Substitutions at the interface of a minibinder designed against SoxR

The starting design was an 83-residue minibinder that laid two helices against the redox-sensitive transcriptional activator SoxR from Actinomycetota.

Target sequence: MASLLTIGEVSERSGVAPSALRFYESRGLISSVRTTGNQRRFRRDVLRRVAIIQAANQVGLSLQEIGGCLAVLPVGRMARAADWVEVAERLRPLVDRRLADIEELRRELGGASPGGGVAQR

Starting binder: MDEEERRRREEEERRRRELERLFLEFELVKLRRLRGFLDPGSRGREGDDDDDDDDYFIEFAMVIVRIGAKQYKVLKRMMRRLR

On the binder's first helix, L24, L28, L31, L34 and L38 covered a largely nonpolar surface that included target A55, V59, V95 and I102. Beside them, binder E25, E27, R32 and R35 formed salt bridges with target R106, R98, E103 and D96, respectively. The second helix rested on target L47, A51 and A55 and presented aspartates to target R13, R44 and R48.

All structures and binding outcomes were computational estimates, and none was measured. Each round modified the incumbent, the best design up to that point, and substitutions always refer to the binder.

Round 1. For the F37Y variant, predicted affinity held steady. This first-helix phenylalanine had no stable contact with the target, and tyrosine only grazed target R48, while binder D54 lost its salt bridge to that arginine. The starting design remained the incumbent.

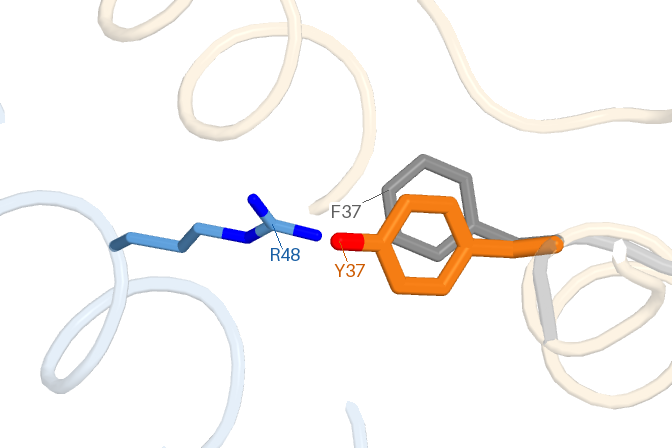
F37Y beside target R48, with the old side chain in gray, the new one in orange and target residues in blue. In every panel, a dashed line is a polar contact in that particular model; the text counts only contacts that most of the models share.

Round 2. Once E25D/M62Q was made, the binder was predicted to grip the target more tightly than the incumbent did. The shorter aspartate kept the salt bridge to target R106 and now lay against both it and target P114, while binder R21 settled onto target R106 and L109. On the second helix, glutamine merely brushed target R13 and S14. A closer first-helix fit may explain the gain, although neither substitution was tested alone. Both were carried forward.

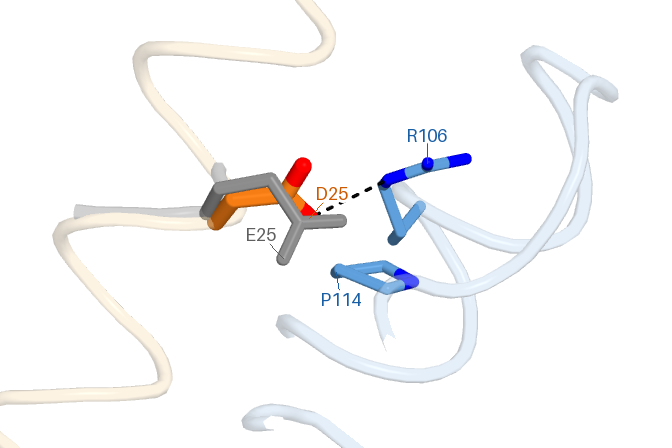
E25D with target R106 and P114.

Round 3. R17Y/R21M made no appreciable difference to modelled binding. On the first helix, tyrosine newly reached target L109, S113 and P114, and methionine preserved contact with target R106 and L109 while removing a positive charge near the arginine. These apparently favorable changes brought no benefit and were not kept.

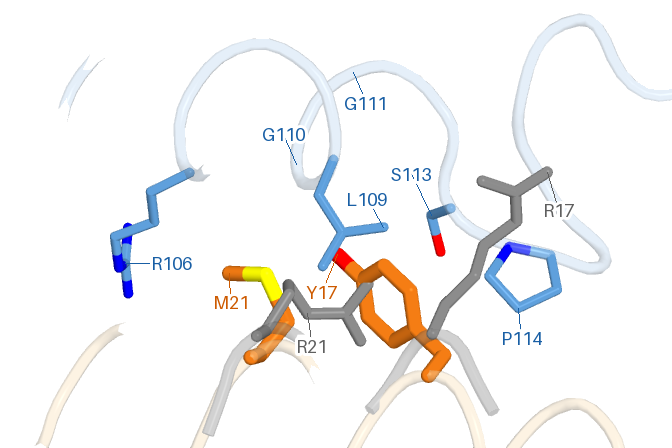
R17Y/R21M with target R106, L109, S113 and P114.

Round 4. For the L24F/L38K variant, predicted affinity declined sharply, and the binder could not be placed reliably. Binder L24 had rested on target I102, L105 and R106, and binder L38 on target A88, L91 and V95. Pressing a charged lysine into the latter nonpolar patch was a plausible cause, though the round did not separate the substitutions.

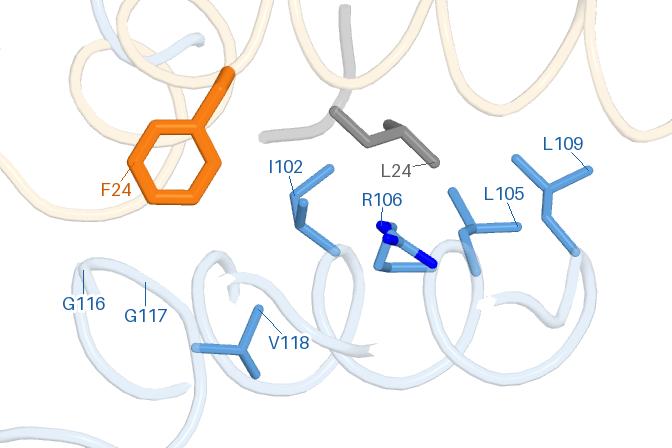
L24F overlaid on the earlier pose, near target I102, L105, R106 and L109.

Round 5. With R32H/L34I, the binder was expected to hold the target far more loosely, and no dependable arrangement emerged. Histidine, shorter and mostly neutral, would struggle to replace arginine's salt bridge with target E103. Isoleucine branches closer to the backbone than leucine and may have fitted poorly among target A55, V59 and V95.

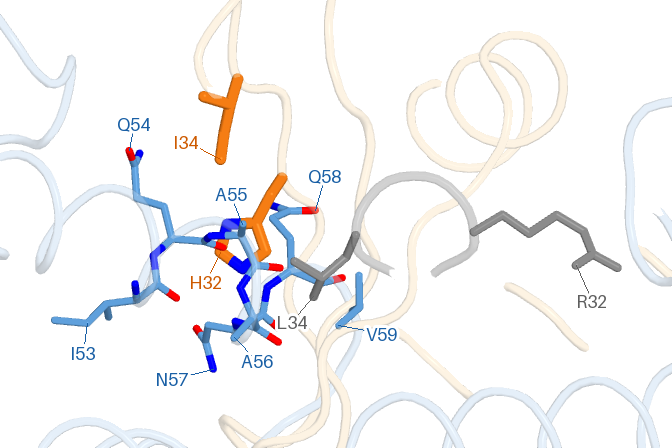
R32H/L34I overlaid on the earlier pose, with target A55, A56, Q58 and V59.

Round 6. L34N/D55E made computed binding much weaker, again leaving the binder's placement uncertain. Asparagine put a polar amide at a hydrophobic site, while glutamate lengthened the side chain that had paired with target R13. Both replacements of binder L34 thus accompanied large losses, suggesting a preference for leucine, although each came with another change.

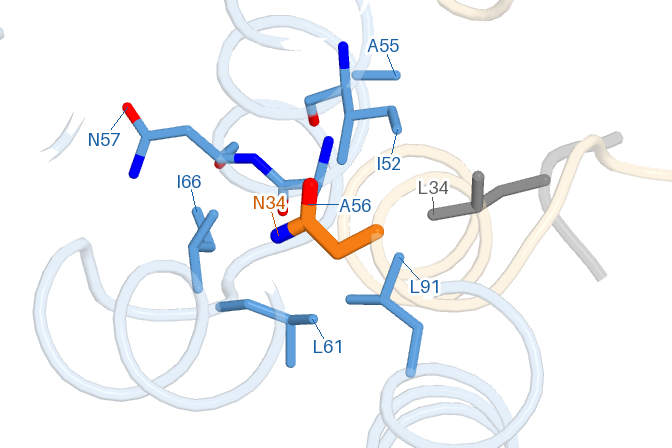
L34N overlaid on the earlier pose, near target I52, A55, A56 and L91.

Round 7. For the E27L/L28V variant, predicted affinity fell steeply. Leucine at position 27 exchanged the salt bridge to target R98 for nonpolar contact with target V59 and I102. The smaller valine met target L99 and R106 but no longer target I102 or E103. The binder shifted and its R21 lost hold of the target, so the new contacts probably came at the expense of overall fit.

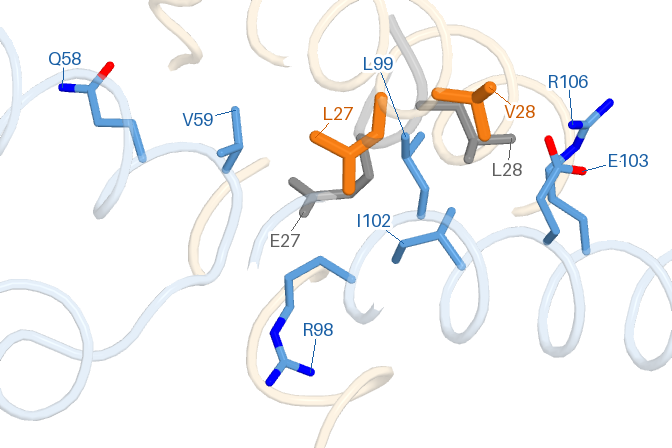
E27L/L28V with target V59, R98, L99, I102 and R106.

Round 8. Once D54T/A61G was introduced, the modelled grip was far looser than the incumbent's. Threonine offered nothing in place of the salt bridges to target R44 and R48, glycine gave up the contact with target A51, and the binder moved. Losing both footholds, together with glycine's flexibility, may have unsettled the second helix.

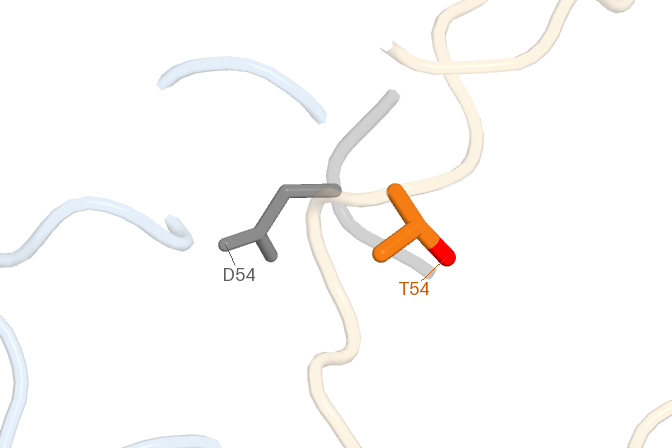
D54T, with the old binder overlaid on the new pose.

Round 9. E27M/Q62S made predicted binding much weaker. Methionine touched target V59 instead of pairing with target R98, and serine lost glutamine's marginal contacts. Binder K30 also lost its hydrogen bond to the backbone of target Q58. As in round 7, a nonpolar residue at position 27 seemed unsuitable, though its effect was not isolated.

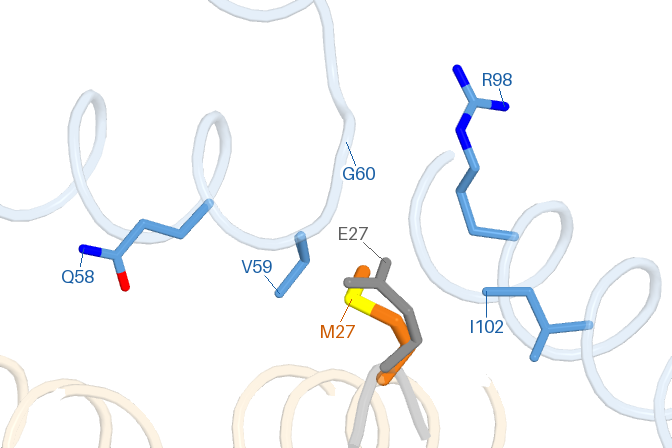
E27M with target Q58, V59, R98 and I102.

Round 10. For the R21K/R35M variant, computed affinity declined. Lysine maintained contact with target R106 and L109. Methionine still lay against target R92, V95 and D96 but could not form a salt bridge with the aspartate, a loss that may have outweighed any relief of repulsion from target R92.

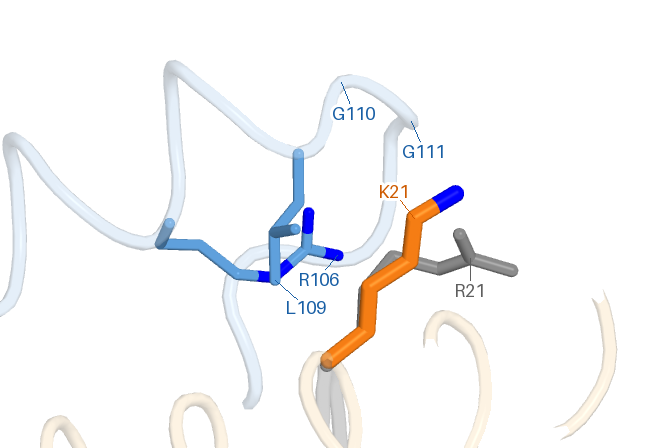
R21K with target R106 and L109.

Round 11. Once D54Y was made, the binder was predicted to hold the target more tightly. Tyrosine gave up the salt bridges to target R44 and R48, but packed against target R44, D45 and L47 and hydrogen-bonded to the backbone of target D45. Binder G44, in the loop, gained a backbone hydrogen bond to target R48. A broad ring with a polar tip apparently suited this site better than a negative charge, and the variant became the incumbent.

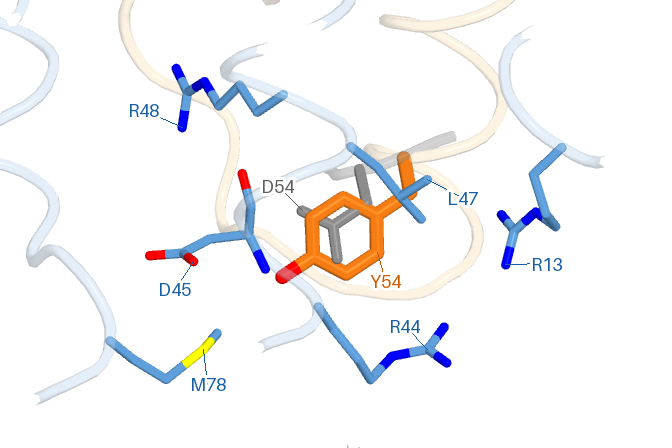
D54Y with target R44, D45, L47 and R48.

Round 12. E27D/K30R left modelled binding essentially unchanged and was not retained. The shorter acid stayed against target I102 but no longer bridged to target R98. Arginine kept the hydrogen bond to the backbone of target Q58 and added another to that residue. Either the changes offset each other or the salt bridge itself was dispensable.

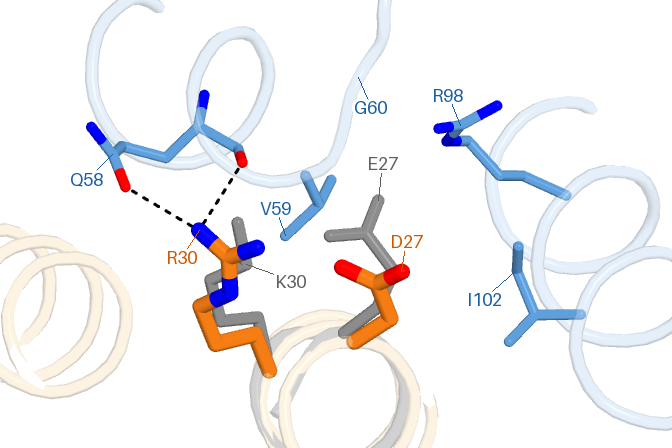
E27D/K30R with target Q58, R98 and I102.

Round 13. For the L24Y variant, predicted affinity stayed level, and the incumbent stood. Tyrosine covered target I102, L105, R106 and L109, just as leucine had. This tolerance of an aromatic ring pointed to L38K as the likelier source of the loss in round 4.

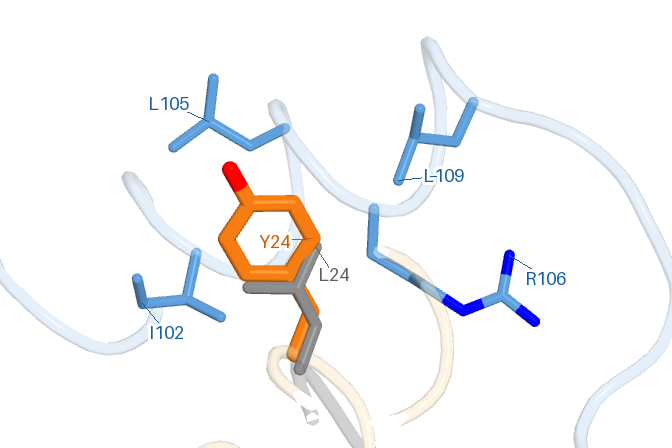
L24Y with target I102, L105, R106 and L109.

Round 14. With F57L/I58L, the binder was expected to grip far more loosely. On the second helix, leucine at position 57 lost the contact that phenylalanine had made with target R48, while position 58 kept target L47 but traded target R13 for A51. Aromatic rings pack well against arginine, so removing this one may have been the costlier change.

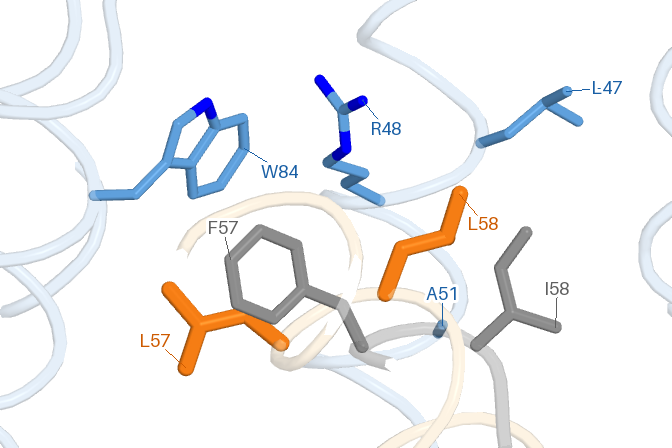
F57L/I58L with target L47, R48, A51 and W84, the old binder overlaid on the new pose.

Round 15. R35L/V65N made computed binding much weaker. Leucine touched only target V95, abandoning target R92 and the salt bridge to target D96, whereas position 65 stayed at the margin near target Q58. Together with round 10, this suggested that a hydrophobic side chain could not stand in for binder R35.

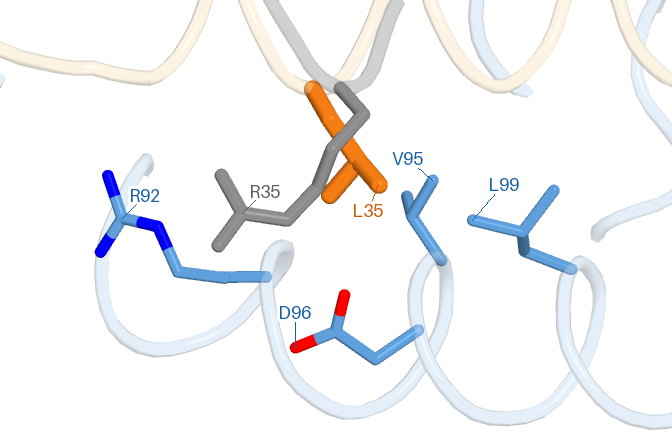
R35L with target R92, V95, D96 and L99.

Round 16. For the F26A/K30Y variant, predicted affinity dropped markedly. Tyrosine lost lysine's hydrogen bond to the backbone of target Q58 and only skimmed target V59, and binder L34 slipped off target A56 and V59. Position 26 had no lasting target contact before or after, so the contacts could not explain any part it played.

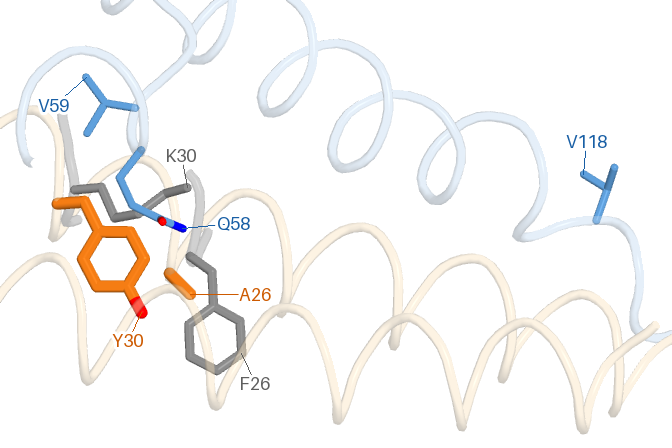
F26A/K30Y with target Q58, V59 and V118.

Round 17. Once D51E was made, the modelled grip was about as tight as the incumbent's, and the substitution was set aside. The longer acid, early in the second helix, lost the salt bridge to target R44, which implied that this pairing contributed little.

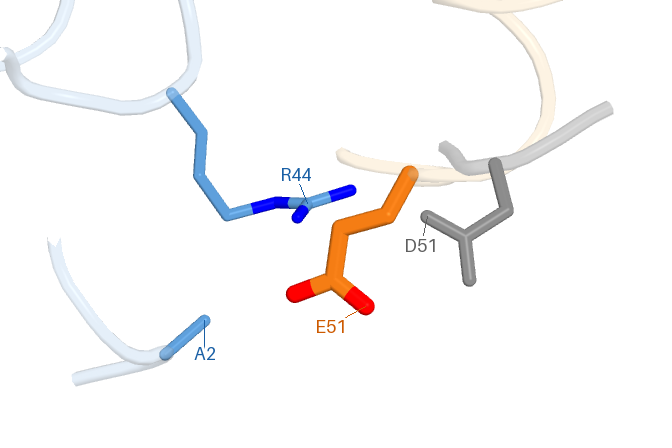
D51E with target A2 and R44.

Round 18. D51V/Y54W made predicted binding weaker. Valine lost contact with the target. Tryptophan lay against target R44, D45, R48 and M78 but lacked tyrosine's hydrogen bond and its contact with target L47. Binder loop residues G44 and R45 also lost interactions. The larger ring may have fitted less well, although valine could have contributed.

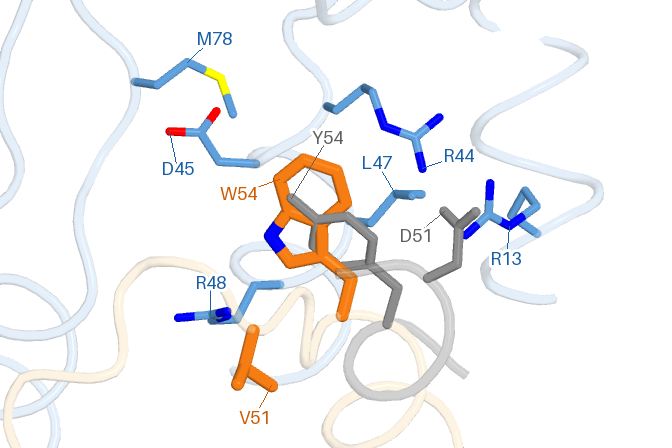
D51V/Y54W with target R44, D45, L47, R48 and M78.

The best design overall was that of round 11, which carried E25D/D54Y/M62Q. Its interface was modelled with confidence, and it was predicted to bind better than the starting design.

Final binder: MDEEERRRREEEERRRRELERLFLDFELVKLRRLRGFLDPGSRGREGDDDDDDYDYFIEFAQVIVRIGAKQYKVLKRMMRRLR

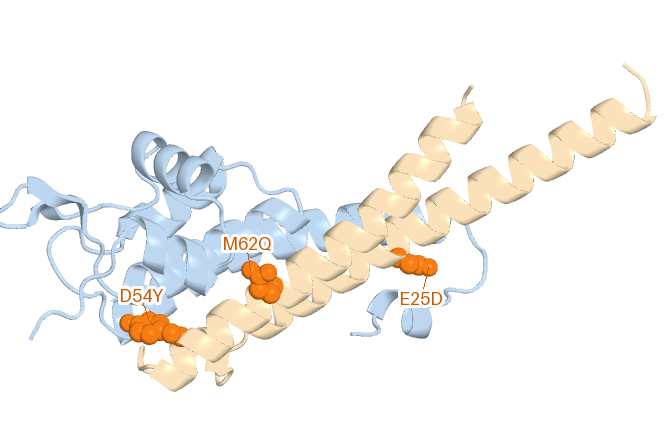
The final complex, with the target in pale blue, the binder in pale orange and side chains that differ from the start as orange spheres.

The predictions favored a first helix with a hydrophobic face at binder positions 24, 28, 31, 34 and 38, with leucine throughout, although tyrosine was tolerated at 24. Around that face they favored acids at 25 and 27 near target R106 and R98, lysine or arginine at 30 to hydrogen-bond with target Q58, and arginines at 32 and 35 opposite target E103 and D96. On the second helix, the clearest preference was for tyrosine at 54, with phenylalanine at 57, isoleucine at 58 and alanine at 61 best retained. The changes to avoid, all inferred from paired substitutions, were polar or charged residues at 34 and 38, β-branched residues at 28 and 34, nonpolar residues at 27 and 35, and smaller side chains at 57 and 61.